The target is an HD domain-containing protein from Candidatus Saccharibacteria.

Target sequence: MERDHISKFAYDRHLIEKALFFLSNALQESGHNTKPVMLHSIQVAEMLWERGFSEDTVIAAVLHDVVEDTDVTIEEVKQAFGVQVAHYVDVLTISDSQDIKRSFDRAAELGSEVLSIRAAGLIQNSYYYSLAPSDMKERLHDKFAYFMELSDGLLDDSLTVELKKAYAQNVANLC

Starting binder: MEEILNQLLEDGKIKWKILTGSDDFLEKLKNDSFDTEAAREFRDGVKRALAFVEEIFGSEETVDEFLKRVL

Folding the sequences together gives this model.
């Protein structure tokens, strides 16, 4: 899939700017201060922005952890950014922490846009994997491997290359 | 914009503390000889995140100028 030439010229910076302020305010008011959520969310959004994903997808990437990590609700996201962004964020919010594979399956069923947010998140997070406790490393490896199998043939070529690179660098020898 | 950039840099300090066990994020970042794979990915990631924010806000301030003011 080739997206680079059109998507960047079509972006409304005002809406992405609004999403960045929305996230910043949410994290300051009710965020869990134990991990770098702002840096993670921006890196995920940048990864998709560089690859020409739609404006709604980039906004959803900025906000993908906002419901999970703050007191912000899906209805507040809907009111601020509309039904499509809210639906993407809803699918990306893990309401049952024991069913991560189901969360990945829901993203794949919804489509390549949401699945790509998941991929970017896994790629970015994989740079933390070597620091995880030993008993968690097997779960992290299995989660990433499951996602690679699930997403096979469903991601942009550029993102597929990055996912495979992240696996080789951060995951294959984790255990 | 400046509040978001500052929050991003504070997140960077937290991430660096996790990677190194140290609060010396900004001092270690200045030292190019500190060149582990994690350090390289962290530097690149922070730089790309700052450039994205600058592009979205349409600021004339460069990533390098902002870093000089903060560091």
């Amino acid at each position: 899939m080739e997206r680079d030439h059109i998507s960047k010229f079509a972006y409304d910076r005002h809406l992405i700017e609004k999403a960045l302020f929305f996230l910043s305010n949410a994290l300051q008011e009710s965020g869990h201060n134990t991990k770098p959520v702002m840096l993670h969310s921006i890196q995920v959004a940048e990864m998709l922005w560089e690859r020409g994903f739609s404006e709604d997808t980039v906004i959803a990437a900025v906000l993908h952890d906002v419901v999970e990590d703050t007191d912000v609700t899906i209805e507040e996201v809907k009111q601020a950014f509309g039904v499509q962004v809210a639906h993407y964020v809803d699918v990306l919010t893990i309401s049952d922490s024991q069913d991560i594979k189901r969360s990945f399956d829901r993203a794949a069923e919804l489509g390549s846009e949401v699945l790509s947010i998941r991929a970017a998140g896994l790629i970015q997070n994989s740079y933390y994997y070597s620091l995880a406790p030993s008993d968690m490393k097997e779960r992290l490896h299995d989660k990433f491997a499951y996602f690679m199998e699930l997403s096979d043939g469903l991601l942009d070529d550029s993102l597929t290359v990055e996912l495979k690179k992240a696996y080789a660098q951060n995951v294959a020898n984790l255990c | 914009m400046e509040e978001i950039l500052n929050q991003l840099l504070e997140d960077g300090k937290i991430k660096w503390k996790i990677l190194t066990g140290s609060d010396d994020f900004l001092e270690k970042l200045k030292n190019d000889s500190f060149d582990t794979e994690a350090a390289r990915e962290f530097r690149d990631g922070v730089k790309r995140a700052l450039a994205f924010v600058e592009e979205i806000f349409g600021s004339e301030e460069t990533v390098d100028e902002f870093l000089k003011r903060v560091l």

All structures and binding effects here are computed predictions, not laboratory measurements.

## Trial 1: K15E

Could you tell me whether K15E improves the binder's predicted affinity? No, it drops, and the starting design remains the incumbent. K15, in the binder's first helix, rests against target P36 and Y128. Glutamate finds no lasting contact, and the binder changes position. Lysine's longer hydrocarbon stretch may suit those rings better.

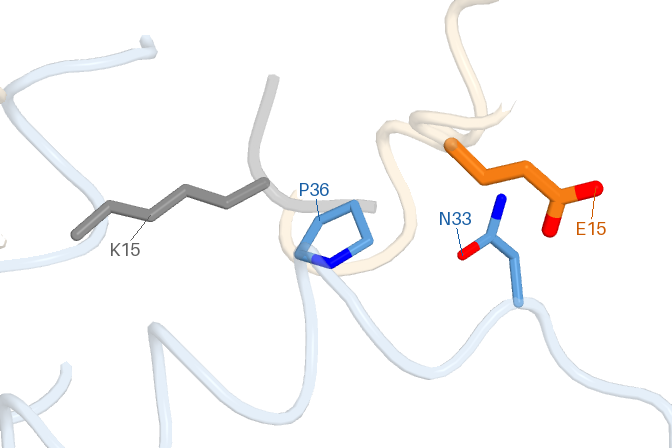
K15E near target N33 and P36, with the old binder overlaid on the new pose (old side chain gray, new orange, target residues blue). Throughout, dashed lines are the polar contacts of just the one model drawn; the discussion ignores those that don't recur across predictions.

## Trial 2: R48S

True or false: would R48S boost predicted affinity? False; it falls sharply, so arginine stays. R48, in the binder's third helix, lies against target E46 and forms a salt bridge with it. Serine offers only a hydrogen bond to E46, and the pose moves. It probably cannot replace arginine's reach and positive charge.

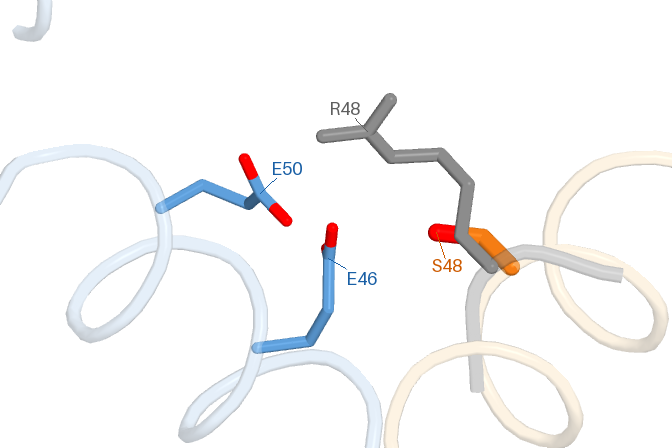
R48S beside target E46 and E50.

## Trial 3: I14R

How does predicted binding shift, if at all, with I14R? It shifts far upward, and this variant becomes the incumbent. In the binder's first helix, I14 only grazes target P36, while arginine brushes target loop residues N33 and T34. A long polar side chain may suit that loop, but such light contact does not explain so large a gain. Elsewhere, binder A49 and F57 lose contact with target I42 and L20, respectively.

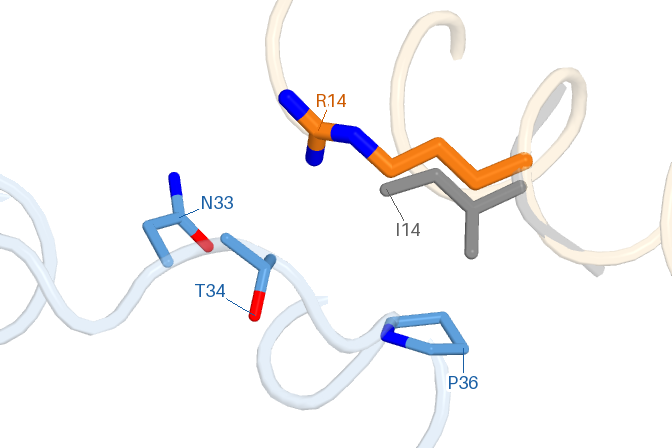
I14R near target N33, T34 and P36.

## Trial 4: L8W

Suppose L8W were present. Would the design be a poorer binder in the predictions? Yes, a much poorer one, so leucine stays. L8, in the binder's first helix, nestles against hydrophobic target residues M38, L39 and I42. Tryptophan holds no steady contact and the binder moves. Its E3 loses a hydrogen bond to target Q28, and its I4 leaves target L20 and F21, which binder F66 now touches. The indole ring is probably too bulky for leucine's place.

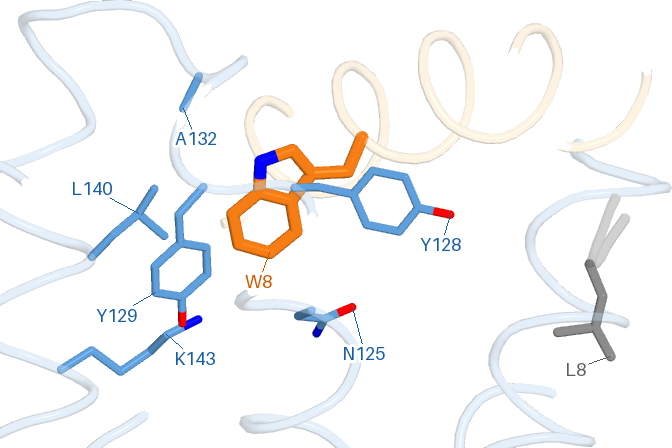
L8W with target residues including Y128, Y129 and L140, the old binder overlaid on the new pose.

## Trial 5: R14S

Does R14S reduce predicted affinity? Yes, it decreases greatly, and the incumbent stands. Binder R14 skims target N33 and T34, whereas serine keeps no regular contact. The binder repositions, bringing its F25 against target Y128 and L131 and taking its I4 off target L20 and F21. Polarity alone seems insufficient here; length or charge may also matter.

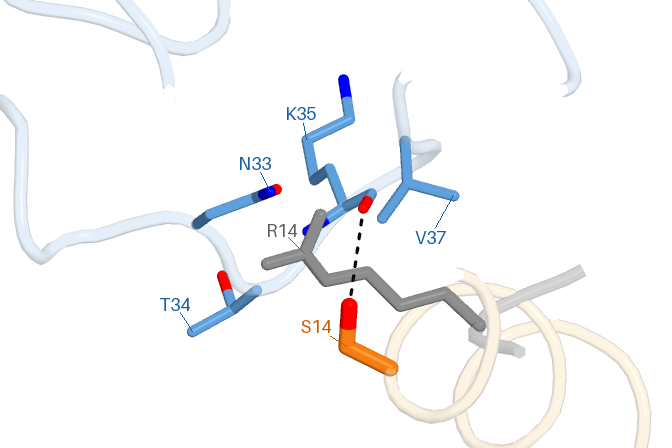
R14S near target N33, T34, K35 and V37, the old binder overlaid on the new pose.

## Trial 6: F52Y

Can you say whether F52Y improves predicted affinity? No, it drops steeply, so phenylalanine stays. F52, in the binder's third helix, sits among target I42, A45, E46 and W49. Tyrosine keeps only E46 and W49, and binder E55 loses its salt bridge to target R13. The added hydroxyl probably fits poorly in this largely nonpolar site.

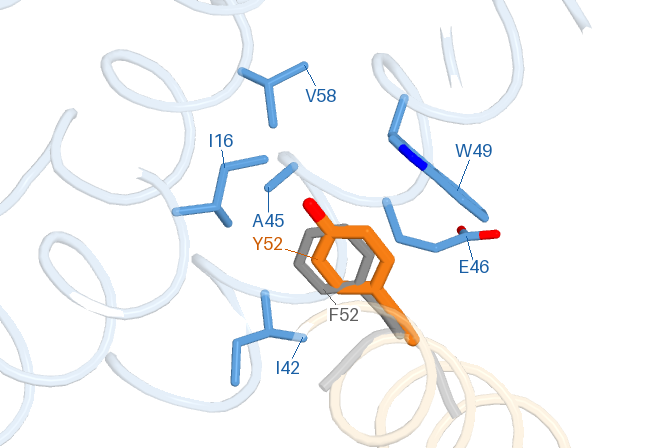
F52Y among target I16, I42, A45, E46, W49 and V58.

## Trial 7: D32N

True or false: would D32N raise computed affinity? True, it goes up, and D32N joins I14R in the incumbent. The mutation removes a negative charge from a binder loop. Neither side chain steadily touches the target, so the contacts leave the gain unexplained.

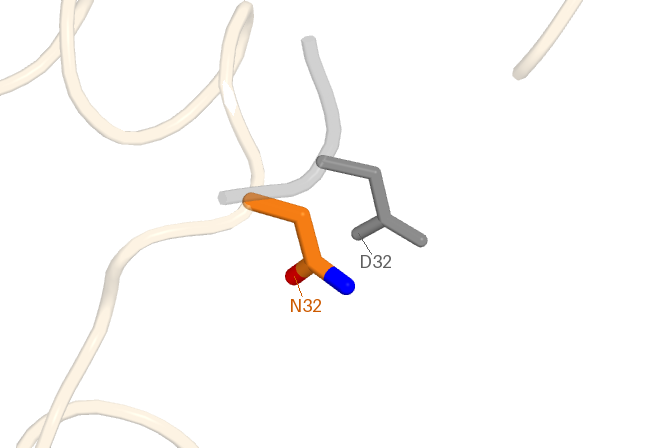
D32N, with no target residue close enough to draw.

## Trial 8: F52L

Which way does modelled binding move, if at all, with F52L? It moves far downward, and the mutation is discarded. Leucine retains binder F52's contacts with target A45, E46 and W49 but misses target I42, which binder A49 now meets. Hydrophobicity alone appears insufficient without the ring's size and shape.

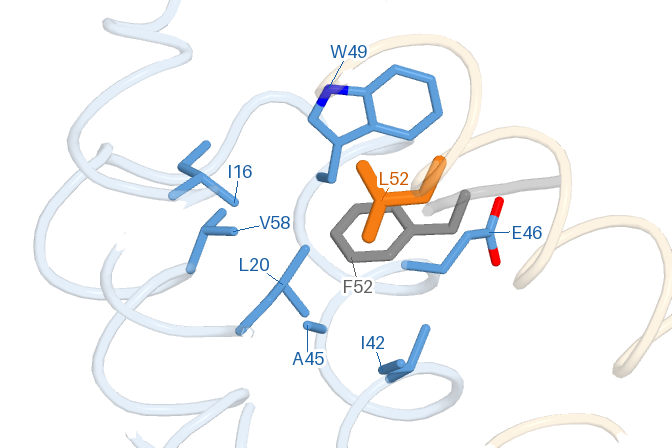
F52L among target residues including I42, A45, E46 and W49.

## Trial 9: R14I

Suppose R14I restored the starting residue. Would predicted binding be poorer? Yes, much poorer, so arginine remains. In the current incumbent, binder R14 hydrogen-bonds to the backbone of target N33. Isoleucine's side chain cannot do this and only brushes target P36. Binder Q7 and L19 also stop packing against target S24 and Y128, respectively. Arginine may help hold the first helix in place.

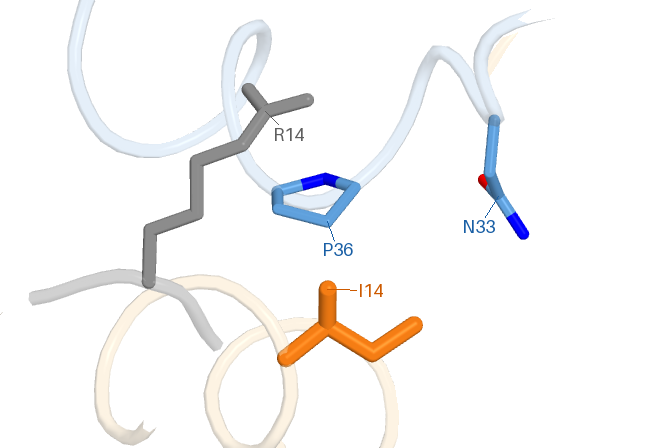
R14I near target N33 and P36, the old binder overlaid on the new pose.

## Trial 10: E3Q

Does E3Q lower predicted affinity? No, it seems about steady, and the incumbent is kept. E3, early in the binder's first helix, hydrogen-bonds to target Q28. Glutamine leans on Q28 and hydrogen-bonds to target S24 instead, apparently an even exchange.

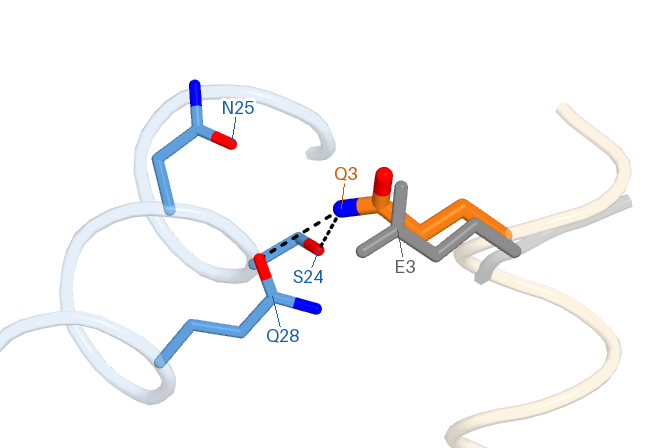
E3Q beside target S24, N25 and Q28.

## Trial 11: S33D

Could you tell me whether S33D improves computed affinity? No, it stays roughly level, so the mutation is not adopted. Neither serine nor aspartate at this binder loop position makes lasting contact with the target, consistent with the lack of effect.

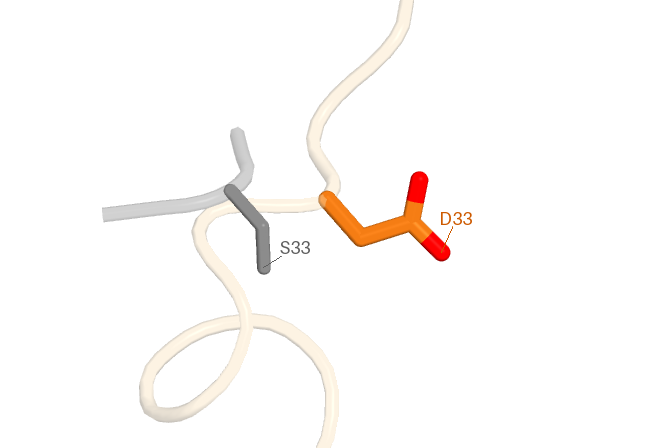
S33D, with no target residue near enough to show.

## Trial 12: R14E

True or false: would R14E strengthen predicted binding? False; it weakens greatly, and arginine is retained. Binder R14's hydrogen bond to the target N33 backbone gives way to a faint contact with target P36. The binder shifts, its I4 leaving target L20, F21 and M38 while its W16 and F25 meet target Y128. Glutamate reverses the charge and cannot donate that hydrogen bond, either of which could contribute.

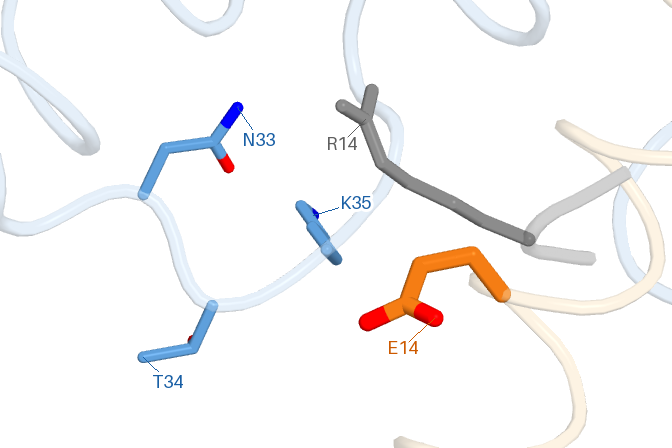
R14E near target N33, T34 and K35.

## Trial 13: F52N

How does predicted binding change, if at all, with F52N? It falls a long way, and the incumbent stands. Binder F52 contacts target I42, A45, E46 and W49, but the asparagine variant cannot be reliably placed on the target. A small polar amide probably leaves this site poorly filled.

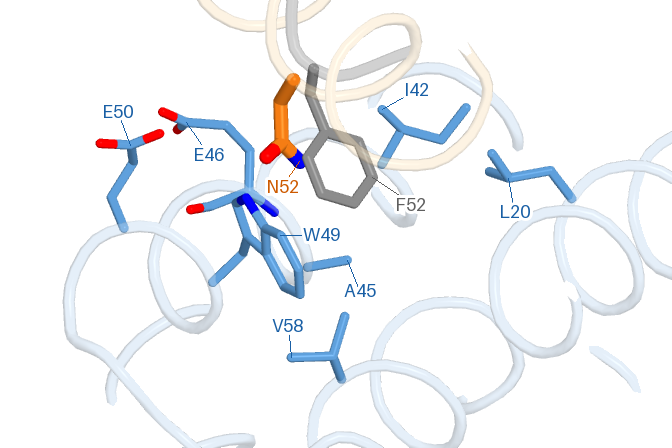
F52N overlaid on the earlier design's pose, with target residues including I42, A45, E46 and W49.

## Trial 14: I56E

Suppose the binder carried I56E. Would it be expected to bind more poorly? Yes, far more poorly, so isoleucine stays. I56, in the binder's third helix, rests on target I16, E17 and L20. With glutamate, the binder's placement becomes uncertain. A negative charge is likely unwelcome against hydrophobic side chains and beside the target's acidic E17.

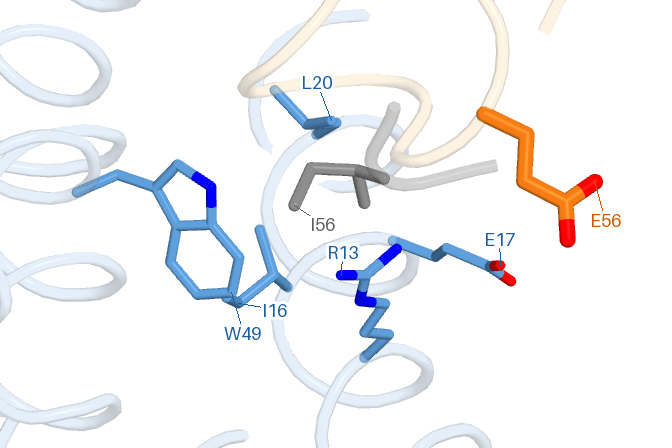
I56E overlaid on the earlier design's pose, with target R13, I16, E17, L20 and W49.

## Trial 15: D11I

Does D11I reduce modelled affinity? Yes, it decreases sharply, and aspartate is kept. D11, in the binder's first helix, lies against target P36, M38 and L39 and hydrogen-bonds to the M38 and L39 backbone. Isoleucine touches target K35, P36 and L39 but cannot form those bonds, which probably explains much of the loss. Binder Q7 and V46 also lose their packing with target S24 and L39, respectively.

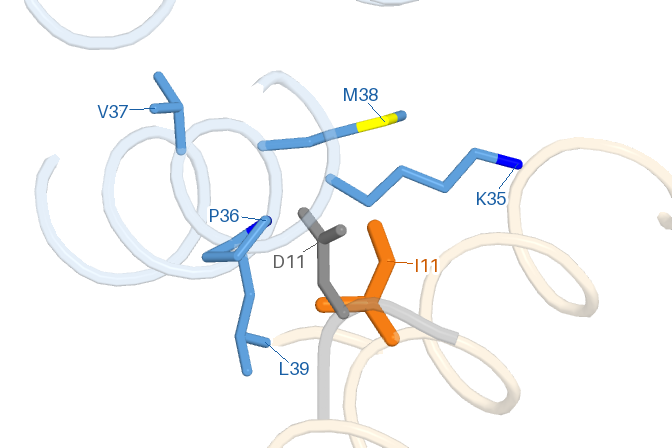
D11I beside target K35, P36, V37, M38 and L39.

## The resulting design

The best design carries I14R and D32N. It is predicted to bind far better than the start, with a confidently modelled interface.

Final binder: MEEILNQLLEDGKRKWKILTGSDDFLEKLKNNSFDTEAAREFRDGVKRALAFVEEIFGSEETVDEFLKRVL

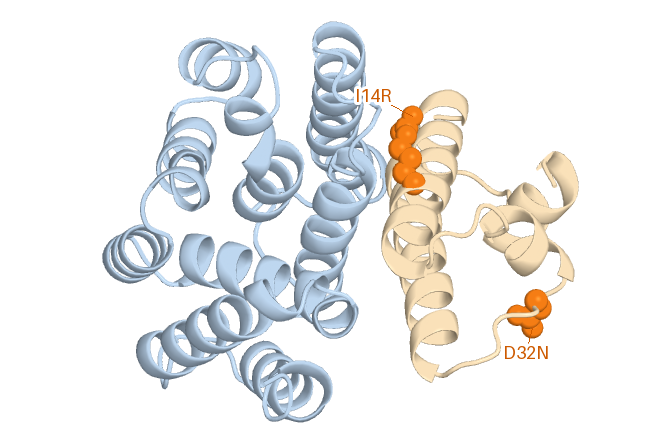
The final complex, with the target pale blue, the binder pale orange, and the I14R and D32N side chains as orange spheres.

## What this target wants

On the binder's first helix, the predictions favor leucine at 8 against target M38, L39 and I42, aspartate at 11 to accept backbone hydrogen bonds, arginine at 14 to reach target N33, and lysine at 15 against target P36 and Y128.

On the third helix, they favor arginine at 48 beside target E46, phenylalanine at 52 spanning target I42 to W49, and hydrophobic isoleucine at 56 against target I16 and L20. Binder I4, V46, V53 and F57 add hydrophobic contacts and binder E55 pairs with target R13, though these positions are untested. Asparagine is preferred to aspartate at binder position 32 for unclear reasons, while E3Q and S33D are tolerated.

The predictions argue against tryptophan's bulk at binder position 8, isoleucine at 11 or 14, short serine at 14 or 48, and negative charge at 14, 15 or 56. At 52, they disfavor polar asparagine and even the conservative changes to tyrosine or leucine.